# Substitutions in a minibinder directed at a Sutterellaceae UPF0033 protein

The starting design is a 63-residue minibinder that lays an N-terminal loop and two helices against a UPF0033 domain-containing protein from Sutterellaceae. All structures and effects on binding described here come from a predictive model, and none from experiment.

Target sequence, possibly one domain of the protein: MSETEARLHADQEISVDGKCPEPVLKSARALRGMQSGDILKVICLDPVSVHDLKAFSDQTGNALLAQETEEAAGAVHYIHWLRKR

Starting binder sequence: SFFSENQQITEDDISDLELLKRFRRVLVSRYDDLIKNGEDDKKKLELYRKAIESTEEYIKKLA

The predicted pose of the binder on its target:
């Protein structure tokens, strides 16, 4: 269990295997179904998602609480935690 | 005079298409800033170019 998972409880979790702009699009779609204050965990394969989801957070006001990397199943995963505004 | 409070437009308020158009504008703005500031990491610049192109293609599919 990561330090972030010990401190944050995700209300929804999605995995995004596609490249830009899919991480942004799929995160936006997931957030539409969530309540203010809910936390979305987004697991991406695309390293560009680190910059894209930061830009998305700045543009929309959904807070980017944390970003981490994790190796799992032989691949590097880029993990983002967003709180719905 | 013209007065407005600045409000962020969230994903709840706009379509997928409008979201991606705004996202593309942000990517282009950041890419231009990197060029203006003399960024020399060619892989980083190439990733931005490809991200912009991919986003444009996605926008065309949704339009």
């Amino acid at each position: 269990m990561s330090e972030t998972e010990a401190r944050l409880h995700a209300d929804q979790e999605i995995s995004v295997d596609g490249k830009c702009p899919e991480p942004v699009l799929k995160s936006a779609r997931a957030l539409r179904g969530m309540q203010s204050g809910d936390i979305l965990k987004v697991i991406c394969l695309d390293p560009v998602s680190v910059h894209d989801l930061k830009a998305f957070s700045d543009q929309t006001g959904n807070a980017l609480l944390a970003q981490e990397t994790e190796e799992a199943a032989g691949a590097v995963h880029y993990i983002h935690w967003l709180r719905k505004r | 005079s013209f007065f407005s409070e600045n409000q962020q437009i969230t994903e709840d308020d706009i379509s997928d298409l409008e979201l991606l158009k705004r996202f593309r504008r942000v990517l282009v703005s950041r890419y231009d800033d990197l060029i203006k500031n003399g960024e020399d990491d060619k892989k980083k610049l190439e990733l931005y170019r490809k991200a912009i192109e991919s986003t444009e293609e996605y926008i065309k599919k949704l339009a």

In the binder's loop, Glu11 and Ile14 form backbone hydrogen bonds to target Arg32, while Asp12 pairs with target Lys84. The first helix sets Leu20 and Phe23 against target Pro21, flanked by salt bridges from binder Asp16 to target Arg29 and Arg32 and from binder Arg30 to target Asp58. The second helix covers target Cys20, Pro21 and Val48.

## T10D and F23L

With T10D and F23L, the design is expected to be a stronger binder than the start. Binder Asp10 adds a salt bridge to target Arg85, and the smaller Leu23 keeps target Val24 and Asp52 while releasing Pro21. The binder's Ile9 also gains a main-chain hydrogen bond with target Gln59. Either substitution could be responsible, and both are carried forward.

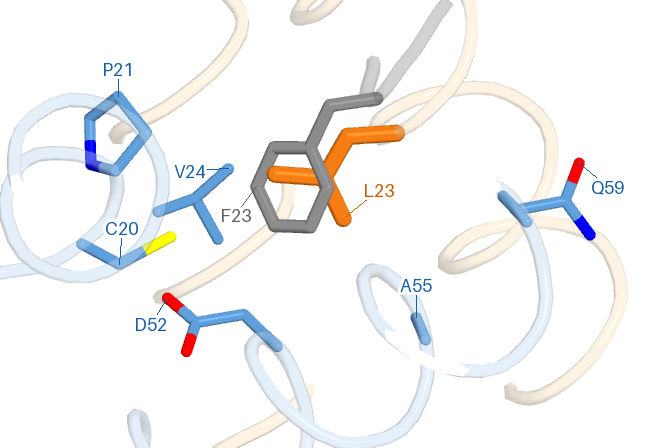
F23L, with the old side chain gray, the new one orange, and target residues including Pro21, Val24 and Asp52 blue. Here and below, any dashes link polar atoms that lie close in one sampled model; the text follows the consensus of the predictions, so the two can differ.

## D16A and Y48F

The predicted effect of D16A with Y48F is negative, and neither is kept. Binder Ala16 cannot pair with target Arg29 and scarcely reaches Leu25, whereas binder Phe48 meets target His51 as the tyrosine does. Loss of the acidic side chain is therefore the likelier cause.

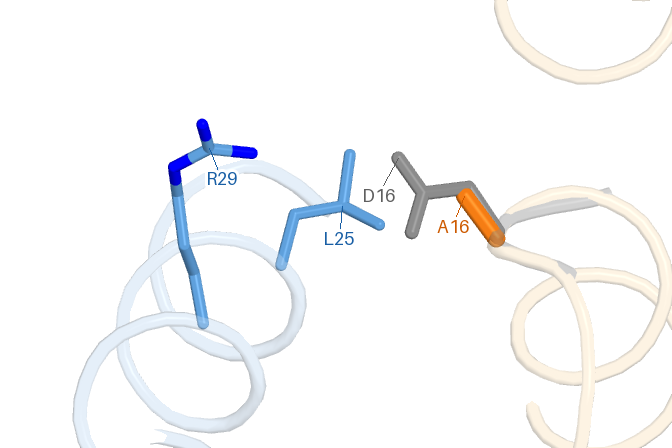
D16A beside target Leu25 and Arg29.

## E11V, D16E, L47E and Y58T

Together, E11V, D16E, L47E and Y58T are expected to enhance affinity. Binder Val11 gives up polar links to target Asn62 and Arg85 but stays against Phe56 and Thr60, a surface that may suit a nonpolar group. Binder Glu16 preserves the bridge to target Arg29, Glu47 gains a hydrogen bond to target His51, and Thr58 retains target Pro21 but not Leu25. Their contributions cannot be separated, and all four enter the best design so far.

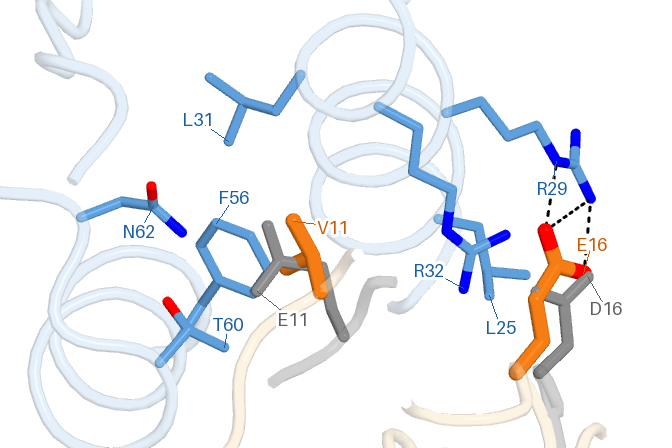
E11V and D16E among target Leu25, Arg29, Arg32, Phe56 and Thr60.

## E16D and R22P

The pair E16D and R22P is predicted to be strongly deleterious and is discarded. The binder can no longer be placed reliably, so its new contacts are unknown. Binder Arg22 only grazes target Gln59 beforehand, and earlier designs accommodate Asp16, which suggests that proline, lacking a backbone amide hydrogen, disrupts the first helix.

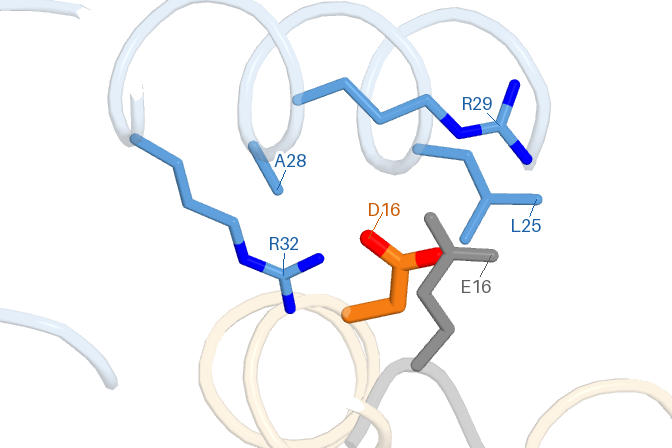
E16D, overlaid on the earlier pose, near target Leu25, Arg29 and Arg32.

## D12E, L19A, L27Q and E47G

The combination of D12E, L19A, L27Q and E47G is predicted to be neutral and is not adopted. Binder Glu12 loses target Lys84, Ala19 loses target Val24, and Gly47 leaves the interface. In a shifted pose, however, binder Asp13 takes over the bridge to target Lys84 and Gln27 hydrogen-bonds to target Asp52, which may compensate.

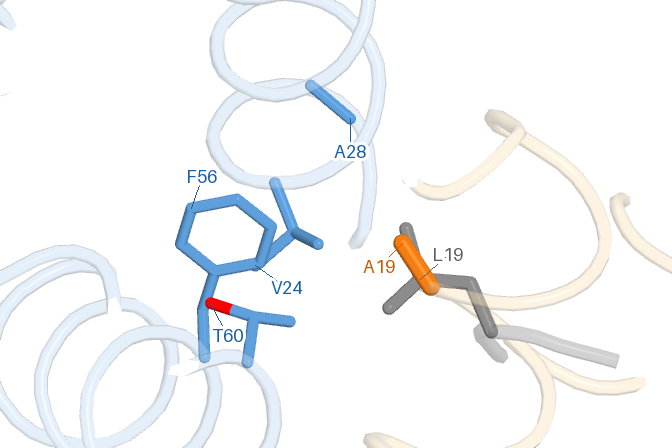
L19A facing target Val24, Ala28, Phe56 and Thr60.

## I14W and K44H

Introducing I14W and K44H is expected to reduce affinity sharply, so both are dropped. Binder Trp14 keeps the backbone bond to target Arg32 and adds contact with Thr60, while binder His44 largely withdraws from target His51. These modest changes do not explain so large a decline.

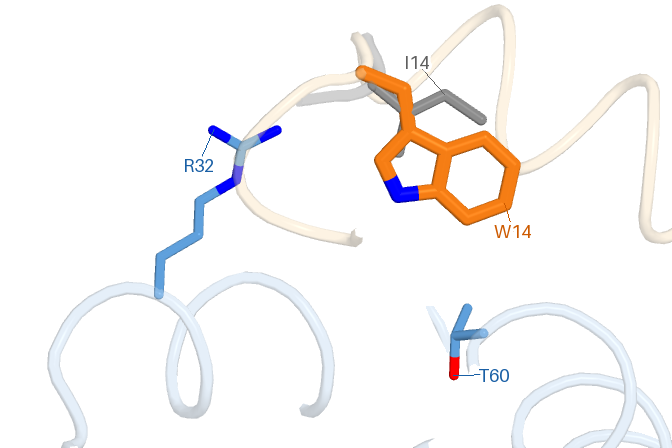
I14W next to target Arg32 and Thr60.

## D12W, S15Y, R30E and Y48M

The design carrying D12W, S15Y, R30E and Y48M is expected to be a much weaker binder and is set aside. Binder Trp12 trades the salt bridge with target Lys84 for contact with Arg32, and binder Glu30 trades the bridge with target Asp58 for a hydrogen bond to His51. In the binder, Tyr15 merely brushes the surface, Met48 disengages, and Gln8 and Ile9 lose their hold on target Gln59. The losses plausibly add up.

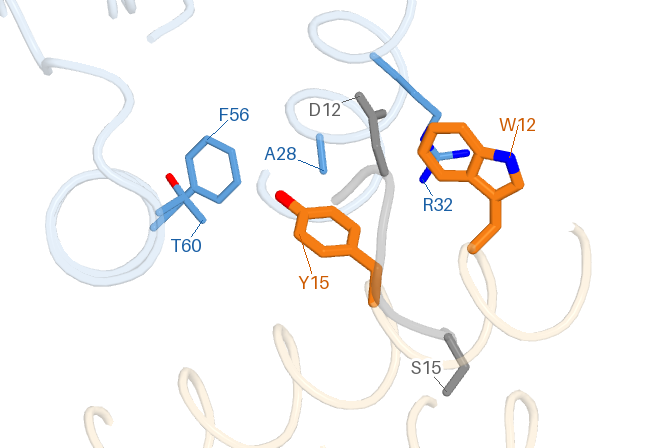
D12W and S15Y near target Ala28, Arg32, Phe56 and Thr60, with the old binder overlaid on the new pose.

## V11A, E16P, L19E and L20M

The set V11A, E16P, L19E and L20M is computed to be highly unfavorable and is rejected. No dependable binding geometry emerges. Binder Pro16 removes the charge that pairs with target Arg29, Glu19 puts a charge where leucine meets target Val24 and Phe56, and Ala11 offers less nonpolar surface. Any of these could contribute.

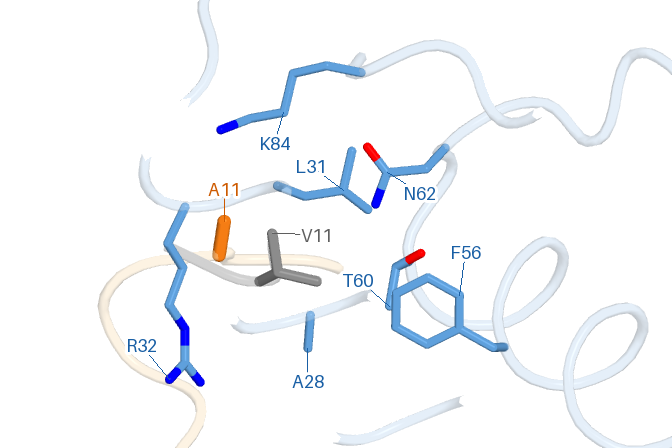
V11A, superimposed on the earlier pose, with target Ala28, Arg32, Phe56 and Thr60.

## Q7S, L19P, R30F and A51K

For Q7S, L19P, R30F and A51K, the predicted effect is strongly negative, and none is retained. The binder's position is again uncertain. Its Pro19 may distort the helix facing target Val24 and Phe56, and its Phe30 cannot replace the ionic link to target Asp58. The other two positions have only marginal contacts beforehand.

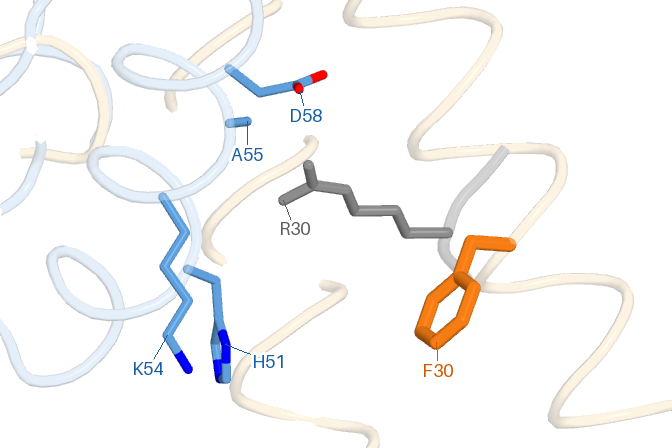
R30F, placed on the earlier pose, near target His51, Lys54, Ala55 and Asp58.

## E16D, R22Y, L23Y and L27V

Combining E16D, R22Y, L23Y and L27V is expected to reduce affinity, so the best design so far stands. Binder Asp16 adds a bridge to target Arg32 and Tyr23 a hydrogen bond to target Asp52, but Val27 loses target His51 and Tyr22 finds no lasting partner. Binder Leu19 also parts from target Phe56, so the polar gains may come at the cost of helix packing.

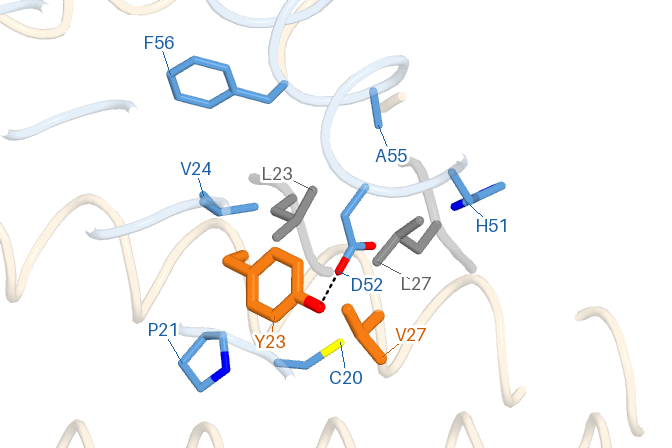
L23Y and L27V opposite target Pro21, Val24, His51 and Asp52.

## D10T and E46A

D10T and E46A are computed to make little difference and are not carried forward. Binder Thr10 rests more fully against target Arg85 than the aspartate, which no longer forms its salt bridge in the best design so far. Binder position 46 lies outside the interface with either residue.

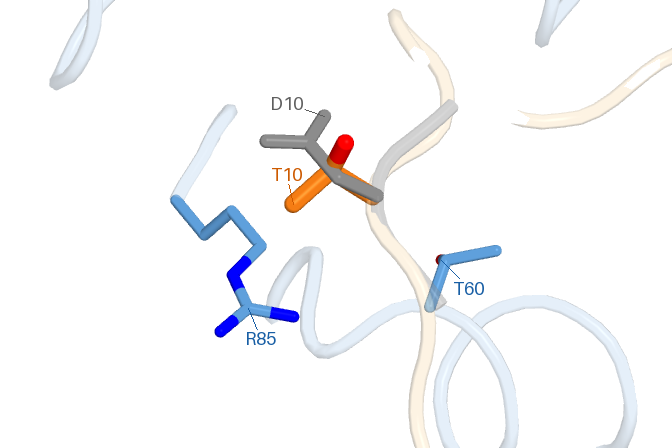
D10T alongside target Thr60 and Arg85.

## V11L, L19F, L23I and Y48T

As a group, V11L, L19F, L23I and Y48T are predicted to be severely deleterious and are discarded. The binder's larger Leu11 and Phe19 both reach target Ala28, but Ile23 loses target Asp52 and Ala55, Thr48 loses target His51, and Leu20 leaves target Pro21. Extra bulk at one end of the interface may loosen the fit elsewhere.

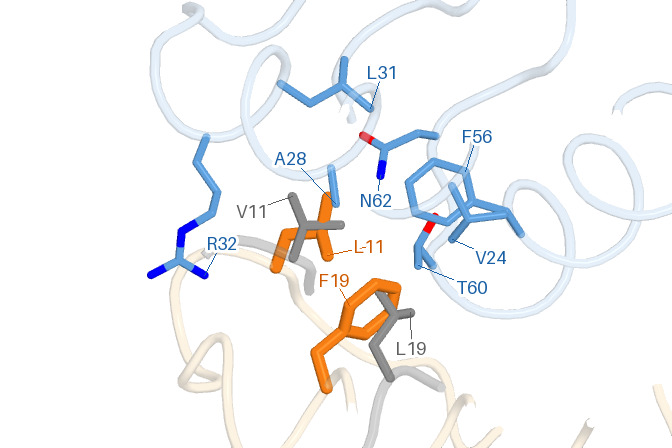
V11L and L19F against target Val24, Ala28, Leu31 and Phe56.

## S4P and V26G

S4P with V26G is computed to be favorable, and both join the best design so far. Binder position 4 stays off the target, while Gly26 gives up valine's contacts with target Ala55 and Gln59. Binder Leu23 and Ala51 now engage target Pro21 and Cys20, respectively, and binder Arg30 moves from target Ala55 and Asp58 to His51. Removing a side chain may let the helices settle differently, although an effect of proline on the loop cannot be excluded.

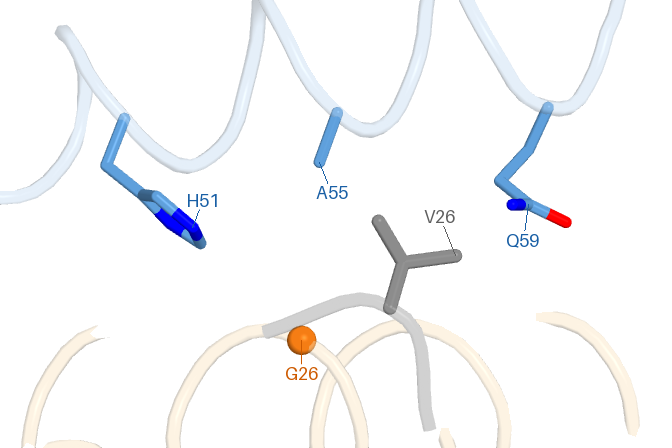
V26G near target His51, Ala55 and Gln59.

## D10E, R30N, Y48H and T55Y

With D10E, R30N, Y48H and T55Y, the design is expected to be a weaker binder and is not kept. Binder Glu10 lies against target Arg85, and Tyr55 covers target Cys20 and Pro21 and hydrogen-bonds to Asp52. However, binder Leu23 loses target Pro21 and Asp52, perhaps displaced by the tyrosine, while the binder's shorter Asn30 and His48 hardly reach target His51.

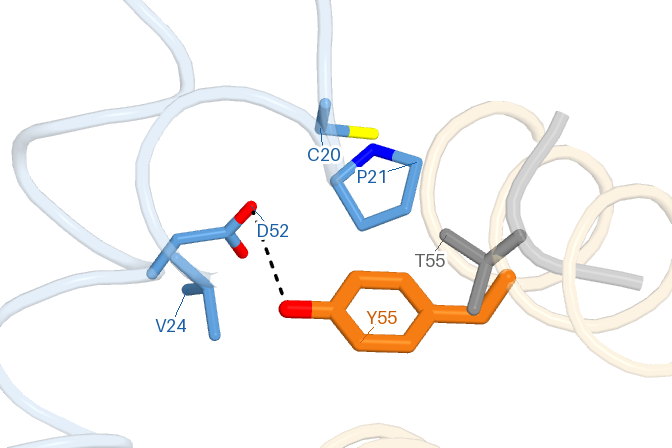
T55Y with target Cys20, Pro21, Val24 and Asp52.

## D10M and E16D

The predicted effect of D10M and E16D is neutral, leaving the best design so far unchanged. Binder Met10 leans on target Arg85 and Asp16 bridges to target Arg32 as well as Arg29, but binder Arg22 loses a hydrogen bond to target Gln59. Either acid appears adequate at binder position 16.

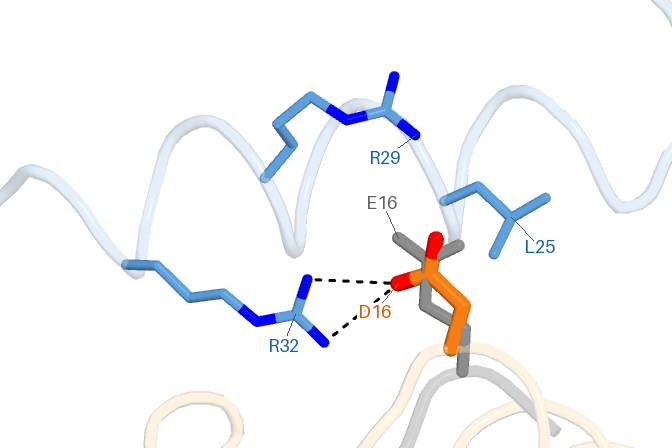
E16D facing target Leu25, Arg29 and Arg32.

## R22L and A51V

R22L and A51V are expected to reduce affinity greatly, and both are rejected. Binder Leu22 still touches target Gln59 but cannot hydrogen-bond to it, while Val51 extends to target Val48. Binder Arg30 leaves target His51 and approaches the like-charged Lys54. The lost bond, crowding and repulsion are all possible causes.

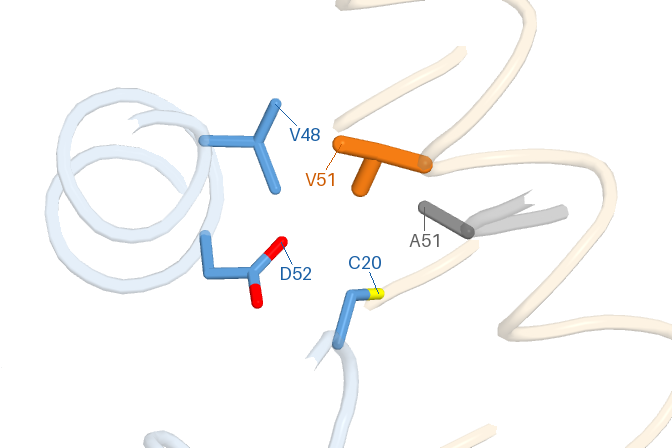
A51V among target Cys20, Val48 and Asp52.

## I14V, E16D, R30M and L34A

I14V, E16D, R30M and L34A are together predicted to be neutral and are not adopted. Binder Val14 preserves the backbone bond to target Arg32, with which binder Asp16 now also pairs. Binder Met30 lies on target Lys54 and Ala55 instead of His51, and binder position 34 remains clear of the target. The main interactions survive, which may explain the tolerance.

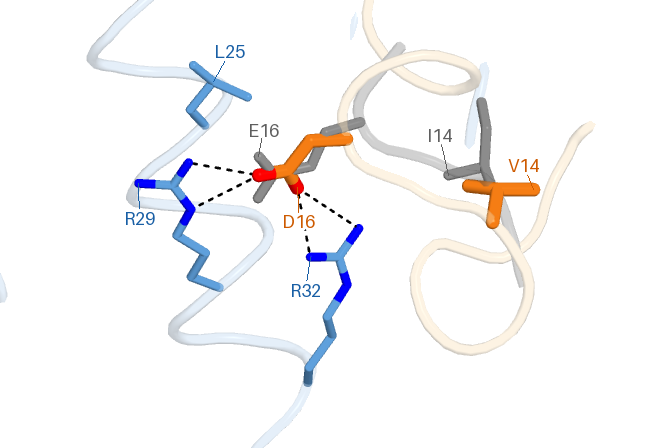
E16D and I14V near target Leu25, Arg29 and Arg32.

## The final design and what the predictions favor

The best design overall arises from S4P and V26G and also carries T10D, E11V, D16E, F23L, L47E and Y58T. It is expected to be a much stronger binder than the start, and its interface is modelled with confidence.

Final binder sequence: SFFPENQQIDVDDISELELLKRLRRGLVSRYDDLIKNGEDDKKKLEEYRKAIESTEETIKKLA

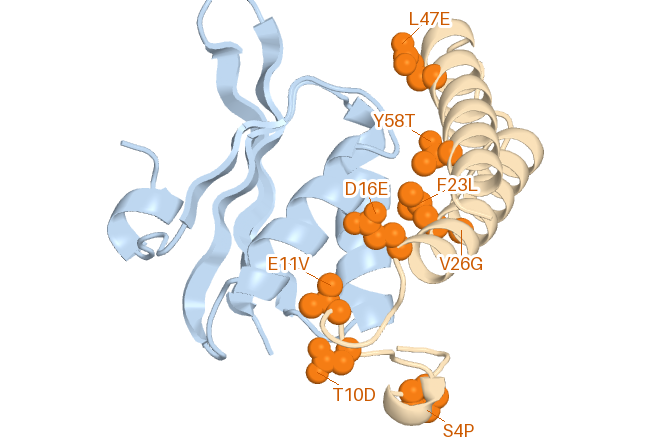
The whole final complex, with the target pale blue, the binder pale orange and side chains that differ from the start as orange spheres.

The predictions favor a binder loop anchored through its backbone, from Ile9 to target Gln59 and from positions 11 and 14 to target Arg32. A compact nonpolar residue at binder position 11 suits target Ala28, Phe56 and Thr60. Acidic side chains complement the basic edge of the site, with binder Asp12 facing target Lys84 and either Asp or Glu at binder position 16 facing target Arg29.

Along the helices, the favored binder places leucines at 19, 20 and 23 over target Pro21, Val24, Leu25 and Phe56. It offers Arg22 to target Gln59, surrounds target His51 with Leu27, Arg30 and Tyr48, and keeps its own positions 26 and 51 small. Binder position 10 is permissive, and position 30 tolerates methionine once Gly26 is present.

The predictions disfavor designs with proline in the first helix, no acid at binder position 16, or added bulk at binder positions 11, 14, 19, 23, 51 or 55, even where the larger residue gains contacts. Because every design changes several residues at once, these preferences for individual positions remain inferences.